The target is a DUF1569 domain-containing protein from Myxococcota.

Target sequence: MSRTLRMMTWERVRTELDALERAEGASVPGPWTLPQVLVHCAQSIDCSLDGYPRLRPALFRATIGRIAKRKFLSQGFMSHGLDAAIPGAPALEDAGLAPALARLRQAITRFEAADASALKPHLAYGPCDKREYEALHAMHLADHLCAVQRFPAPRAA

Starting minibinder: EDFKEIFEEFLEELEEYEKRGASDEELFKLYEKLYEKLEKYFDKLGFSDADIEKFFDENKEFFEKLYNKPHPYTPKLLDIIFKLID

In silico complex, binder last:
């Protein structure tokens, strides 16, 4: 079962990660496990500083990618291929939820500490500033997490 | 076909499609047509990715007109375009 999840800031992302850390038996439908989804999102954040290994063609980035970026930023959510790994990135490991959360939190902290001059173009959207990347990464994670399934809340007894 | 003519034609067609309430499928084909024409244009000129990036940078004010056009059917349409080209 899916839910509406809108995130455009690191503060909202951290609130969601804290909720996932406390949840029992959280999972997502699809070919990736929840730890793999979190590692995928961490990889995307790291690529905004390290560079994406493969970029979509420059024409795509300058036209369709830029239009899509503006639309997503304006509406506050995105829709994308939930099973599309970052081309050229390492395989998604599953070492469990706690290591995956730690990995993602580290990527966010690293991003926040980085100077704007260190940013590299997005593989699809082209150049992004720090505010744009924050919103896009948060929306990217939200799109993956909107289908998160959890066990029922603990019983009162 | 000159670059500005390609964009001017697209903007005119988009405005006409919007006036008659074109479907998402019609708008998708219009955006696909624009991309294909631009791809052929830059390919004919022998432009590399770096050349295309520079061209868009040098013509930034012109392209702001494209980026600032309202796209009234665009949430679904852009999603479709993004998935198909991916």
């Amino acid at each position: 079962m899916s839910r509406t999840l809108r995130m455009m800031t690191w503060e909202r992302v951290r609130t969601e990660l804290d909720a996932l850390e406390r949840a029992e038996g959280a999972s997502v439908p699809g070919p990736w496990t929840l730890p793999q989804v979190l590692v995928h999102c961490a990889q995307s954040i790291d690529c905004s500083l390290d560079g994406y290994p493969r970029l979509r063609p420059a024409l795509f980035r300058a036209t369709i990618g830029r239009i899509a970026k503006r639309k997503f930023l304006s509406q506050g959510f995105m829709s994308h291929g939930l099973d599309a790994a970052i081309p050229g990135a390492p395989a998604l490991e599953d070492a469990g939820l706690a290591p995956a959360l730690a990995r993602l939190r580290q990527a966010i902290t690293r991003f926040e500490a980085a100077d704007a001059s260190a940013l590299k173009p997005h593989l699809a959207y082209g150049p992004c500033d720090k505010r744009e990347y924050e919103a896009l990464h948060a929306m990217h994670l939200a799109d993956h997490l909107c289908a998160v399934q959890r066990f029922p809340a603990p019983r009162a007894a | 076909e000159d670059f500005k003519e390609i964009f001017e034609e697209f903007l005119e067609e988009l405005e006409e499609y919007e006036k008659r309430g074109a479907s998402d499928e019609e708008l998708f084909k219009l955006y696909e047509k624009l991309y294909e024409k631009l791809e052929k244009y830059f390919d004919k000129l022998g432009f590399s990715d770096a050349d295309i990036e520079k061209f868009f940078d040098e013509n930034k004010e012109f392209f702001e007109k494209l980026y600032n056009k309202p796209h009234p059917y665009t949430p679904k349409l852009l999603d479709i375009i993004f998935k198909l080209i991916d």

All structures and effects on binding described here are computed predictions, not measurements.

## Design 1: I52W

I52W ranks worse than the starting design, which remains the reference. Like isoleucine, the binder's Trp52 packs against target Ala58 and Leu59, but binder Asp49 loses its contacts with target Pro57 and Ala58, and binder Tyr35 leaves target Ile64. The bulky indole probably disturbs the surrounding fit without finding a new partner.

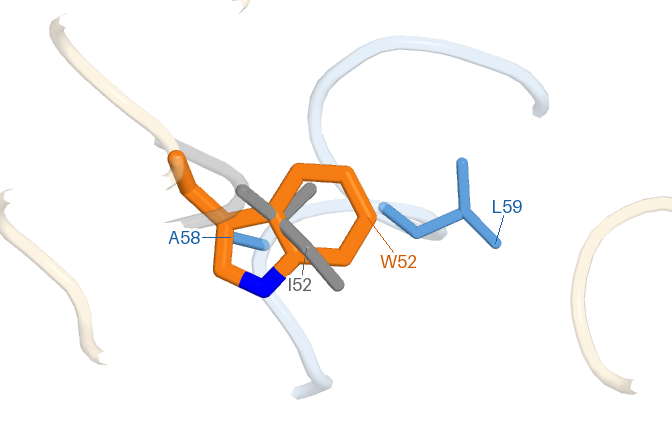
I52W beside target Ala58 and Leu59, with the old side chain gray, the new one orange and target residues blue. Each close-up shows one of several predicted models, with close polar atoms joined by dashes; the description keeps to bonds found in a majority of the models.

## Design 2: Y67F

With Y67F the modelled interface deteriorates. Binder Tyr67 hydrogen-bonds to the backbone of target Ala62 and packs against Arg66, Ile67 and Arg70. Phenylalanine loses that bond and the Arg70 packing, though it reaches Thr63. In this pose, the hydroxyl may help position the ring.

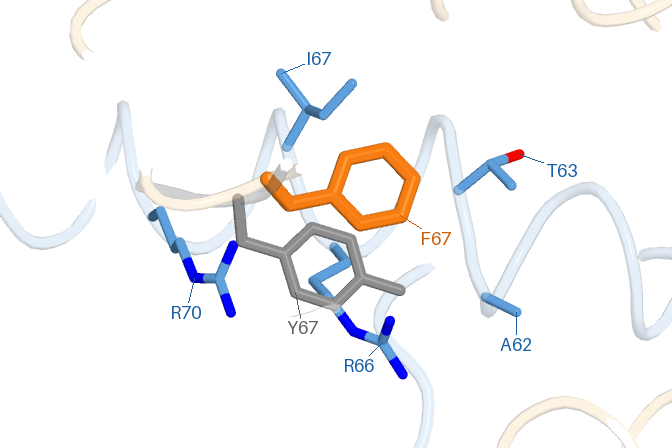
Y67F with target Ala62, Thr63, Arg66, Ile67 and Arg70.

## Design 3: Y35D

Y35D scores far below the reference. Binder Tyr35 covers a hydrophobic patch formed by target Leu59, Phe60 and Ile64; with aspartate, the complex can no longer be modelled with confidence. A short, charged side chain is presumably unable to cover this patch and costly to bury against it.

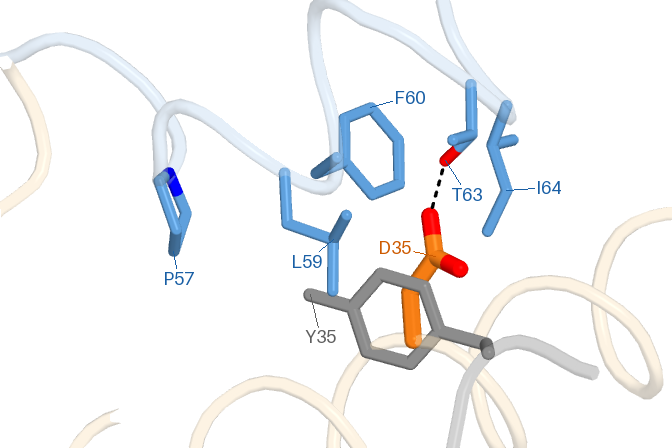
Y35D with target Pro57, Leu59, Phe60, Thr63 and Ile64.

## Design 4: Y67V

Y67V is predicted to be harmful. The binder's Val67 keeps the backbone hydrogen bond to target Arg70 but packs only against Arg66. Like phenylalanine, it cannot bond to target Ala62, which again suggests that this pose benefits from tyrosine's reach and hydroxyl.

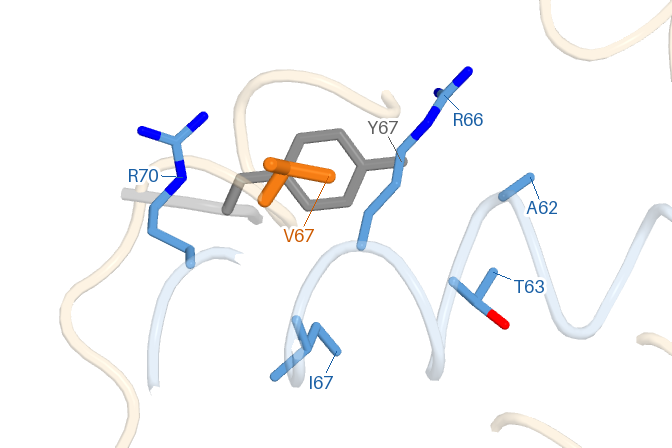
Y67V with target Ala62, Thr63, Arg66, Ile67 and Arg70.

## Design 5: D86P

D86P ranks better and becomes the reference. The binder's terminal Asp86 only grazes target Arg56, whereas proline packs against target Ala84, Ala85, Ile86 and Leu123. Its compact, nonpolar ring seems to suit these loops.

The pose also shifts. Binder Tyr31 and Phe82 now meet target Ile64, and binder Leu84 meets Phe60. In exchange, binder Tyr35 leaves Ile64, and Asp49 gives up target Pro57 and its hydrogen bond to Ala58.

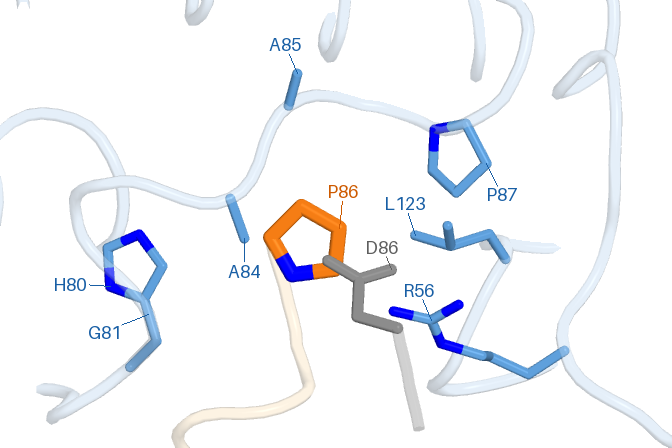
D86P, with the old binder laid onto the new pose, near target Arg56, His80, Gly81, Ala84, Ala85 and Leu123.

## Design 6: P86S

P86S scores below the new reference. Serine makes only glancing contact with target Arg56 and Ala84, and the pose moves again. Binder Asp49 and Tyr67 recover their earlier hydrogen bonds, but binder Tyr31 and Phe82 leave target Ile64, and binder Ile85 loses its backbone bond to Gly81. Proline's packing and rigidity thus appear to matter more than simply removing aspartate's charge.

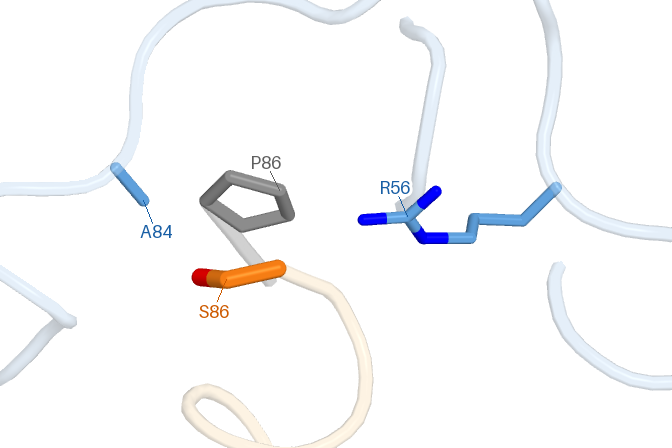
P86S, with the old binder laid onto the new pose, near target Arg56 and Ala84.

## Design 7: D57E

The modelled interface deteriorates with D57E. Aspartate and glutamate at this position in binder helix 3 both form a salt bridge with target Arg66, so the contacts do not explain the result. The longer side chain may cost more flexibility to hold in place.

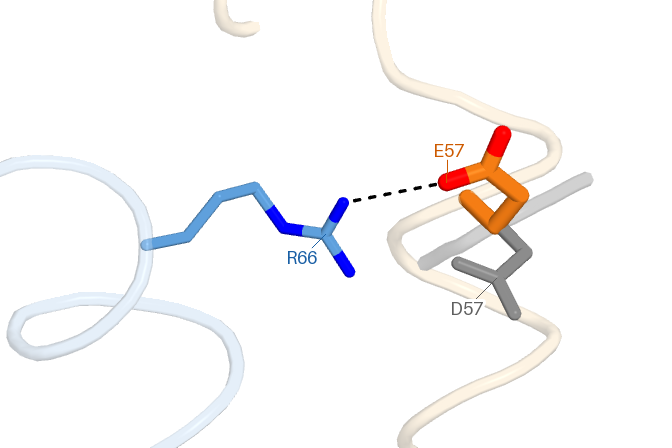
D57E opposite target Arg66.

## Design 8: F82W

F82W ranks far worse. Phe82, in binder helix 4, packs against target Ile64, Ala68, Lys71 and Phe72. Tryptophan trades Ile64 for Ile67, while binder Phe56 gains a backbone hydrogen bond to target Arg66. The larger ring probably cannot settle where phenylalanine does.

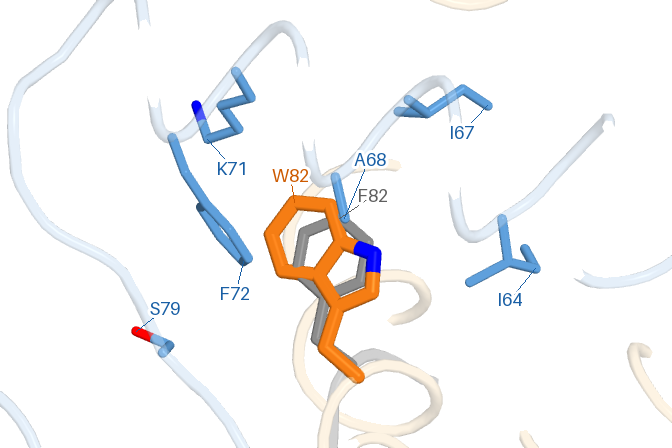
F82W with target Ile64, Ile67, Ala68, Lys71, Phe72 and Ser79.

## Design 9: E53K

E53K is predicted to be very harmful. Binder Glu53 forms a salt bridge with target Arg61, whereas lysine merely brushes Arg66. The mutation places a positive charge near both arginines, making repulsion a likely cause.

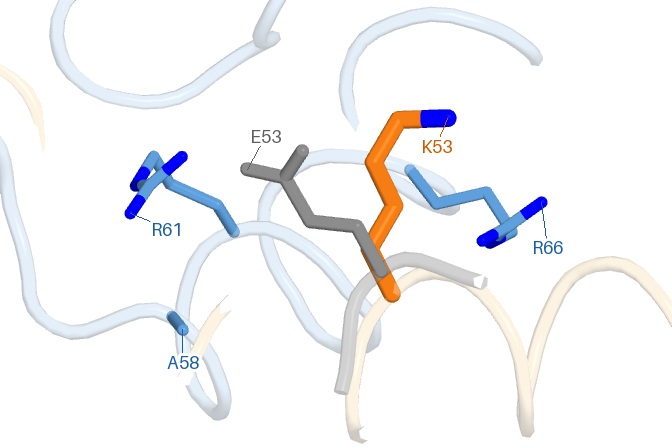
E53K with target Ala58, Arg61 and Arg66.

## Design 10: T74L

The modelled interface improves with T74L, which joins D86P in the reference. Neither threonine nor leucine touches the target consistently, so direct contacts offer no explanation. Leucine favors helices more than threonine does and might steady binder helix 4, where it sits.

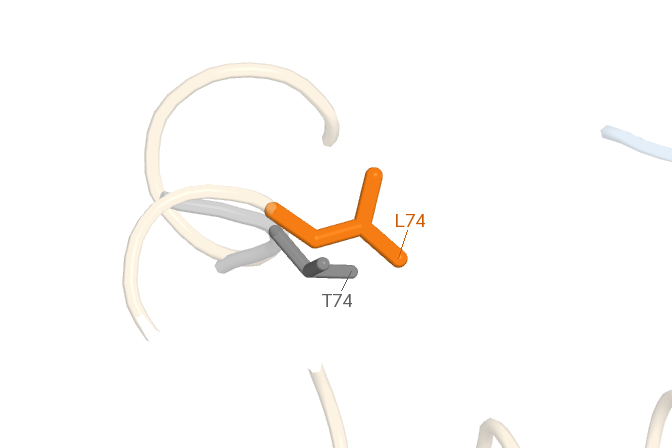
T74L, with no target residue close enough to be drawn.

## Design 11: F56G

F56G scores below the reference. Phe56, in binder helix 3, lies against target Leu59, Ala62 and Thr63; glycine offers only a backbone hydrogen bond to Arg66. Binder Ile52, Phe63 and Glu64 gain contacts, while Lys83 and Leu84 lose some. The missing aromatic surface probably outweighs the gains, and glycine may also loosen the helix.

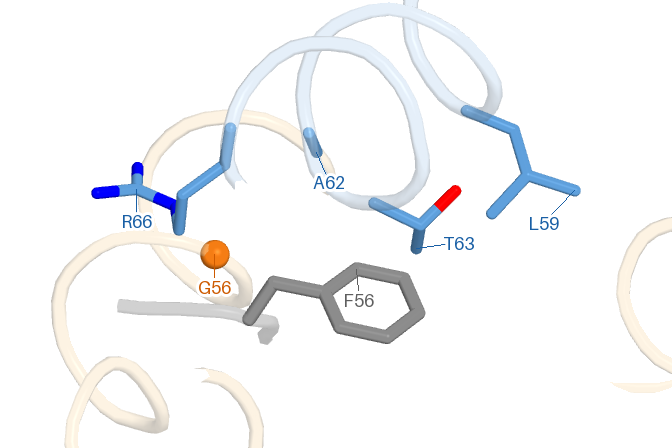
F56G with target Leu59, Ala62, Thr63 and Arg66.

## Design 12: F82W

F82W, now combined with Leu74, ranks worse than the reference. The binder's tryptophan again loses target Ile64 and lies against Ile67, Ala68, Lys71 and Phe72. Binder Leu78 and Leu84 also lose their packing, and Asp79 its salt bridge to target Lys71. Both backgrounds suggest that the indole is too large here.

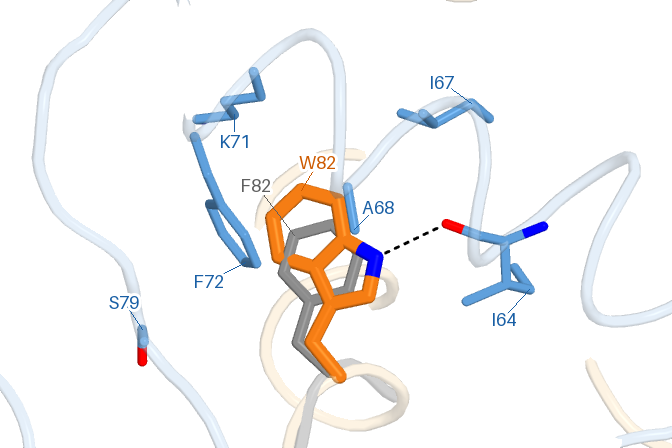
F82W in the Leu74 background, with target Ile64, Ile67, Ala68, Lys71, Phe72 and Ser79.

## Design 13: E53M

E53M is predicted to be harmless but no help, so Glu53 stays. Methionine replaces the salt bridge to target Arg61 and a backbone bond to Arg66 with packing against Ala58, Arg61 and Ala62; binder Ile52 also reaches Ala58. Packing can apparently substitute for the ion pair, which points to positive charge as lysine's problem.

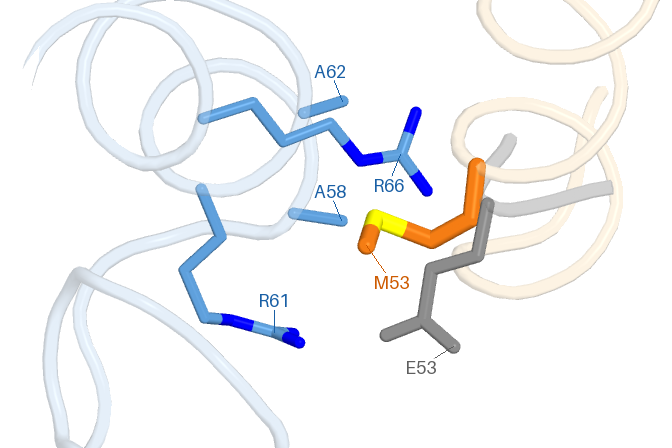
E53M with target Ala58, Arg61, Ala62 and Arg66.

## Design 14: Y67A

Y67A scores level with the reference and is not kept. By now, binder Tyr67 only packs against target Arg70. Alanine makes no lasting contact, and binder Glu64 packs against that arginine instead. The contrast with Y67F and Y67V probably reflects the changed pose, in which tyrosine no longer bonds to target Ala62.

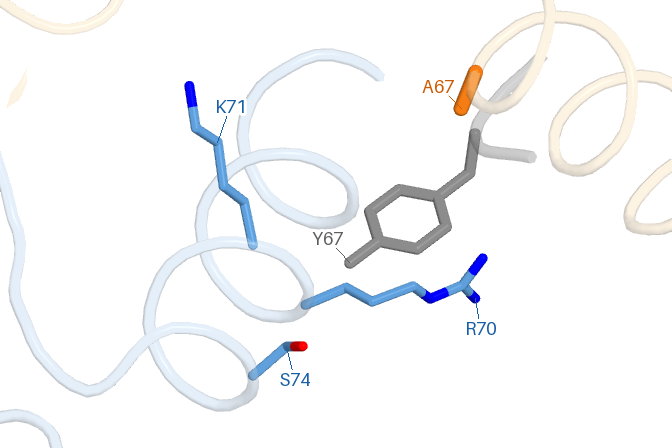
Y67A with target Arg70, Lys71 and Ser74.

## Design 15: D79L

With D79L the modelled interface neither improves nor deteriorates, and the reference stands. Binder Asp79 pairs with target Lys71, while leucine just skims target Ser79. The salt bridge seems dispensable, as such pairs often are when water competes for the charges.

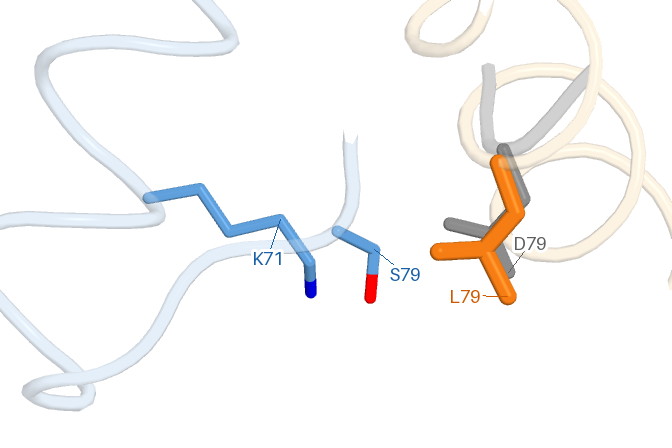
D79L with target Lys71 and Ser79.

## Design 16: L66I

L66I ranks about the same and is set aside. Neither side chain has a stable target partner, and binder helix 3 appears to tolerate the exchange of isomers.

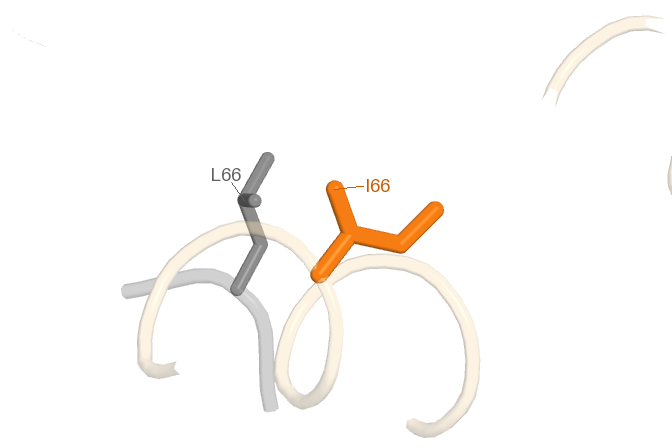
L66I, with no target residue close enough to be drawn.

## Design 17: I81L

I81L is predicted to be neutral, leaving the reference unchanged. Both residues pack against target Ile64, and binder Phe82 gains contact with target Ile67. Hydrophobic surface of this size seems to matter more than its branching.

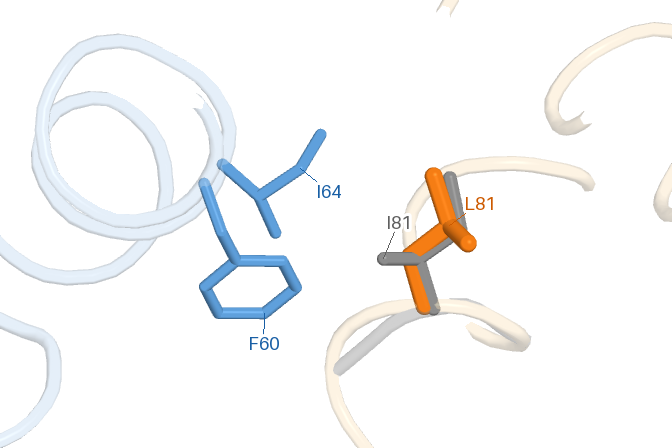
I81L with target Phe60 and Ile64.

## What the predictions favor

The best design is design 10, carrying T74L+D86P. It ranks far better than the start, and its interface is predicted with confidence.

Final minibinder: EDFKEIFEEFLEELEEYEKRGASDEELFKLYEKLYEKLEKYFDKLGFSDADIEKFFDENKEFFEKLYNKPHPYLPKLLDIIFKLIP

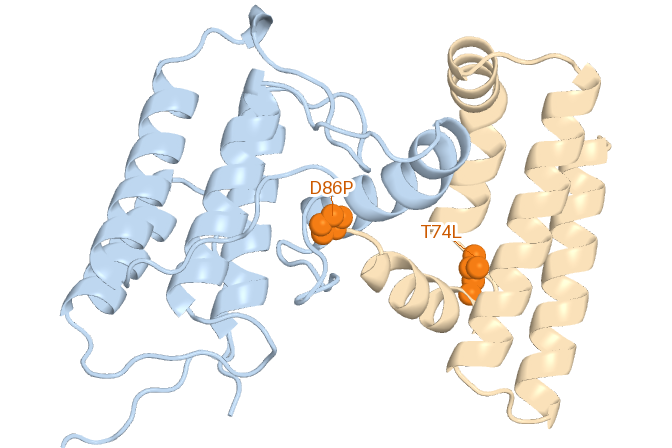
The final complex, with the target pale blue, the binder pale orange and the side chains that differ from the start as orange spheres.

The predictions favor close-fitting hydrophobic cover for target Leu59, Phe60 and Ile64. Binder Tyr35 and Phe56 supply aromatic surface, supported by Tyr31, Leu38, Phe42, Ile52, Leu84 and isoleucine or leucine at 81. Binder Phe82 fits against target Ile64, Ala68 and Phe72. At the binder's end, Ile85 and Pro86 engage the target's loops, with proline preferred to aspartate or serine. Leucine at binder position 74 is predicted to help without direct contact.

The target's basic residues suit acidic partners, although not every salt bridge is needed. Binder position 57 prefers aspartate to glutamate opposite Arg66, whereas 53 also accepts methionine and 79 leucine. Binder Tyr67 matters in the starting pose but can become alanine in the final one. The predictions argue against tryptophan at binder positions 52 and 82, aspartate at 35, glycine at 56, and a positive charge at 53, facing the target's arginines.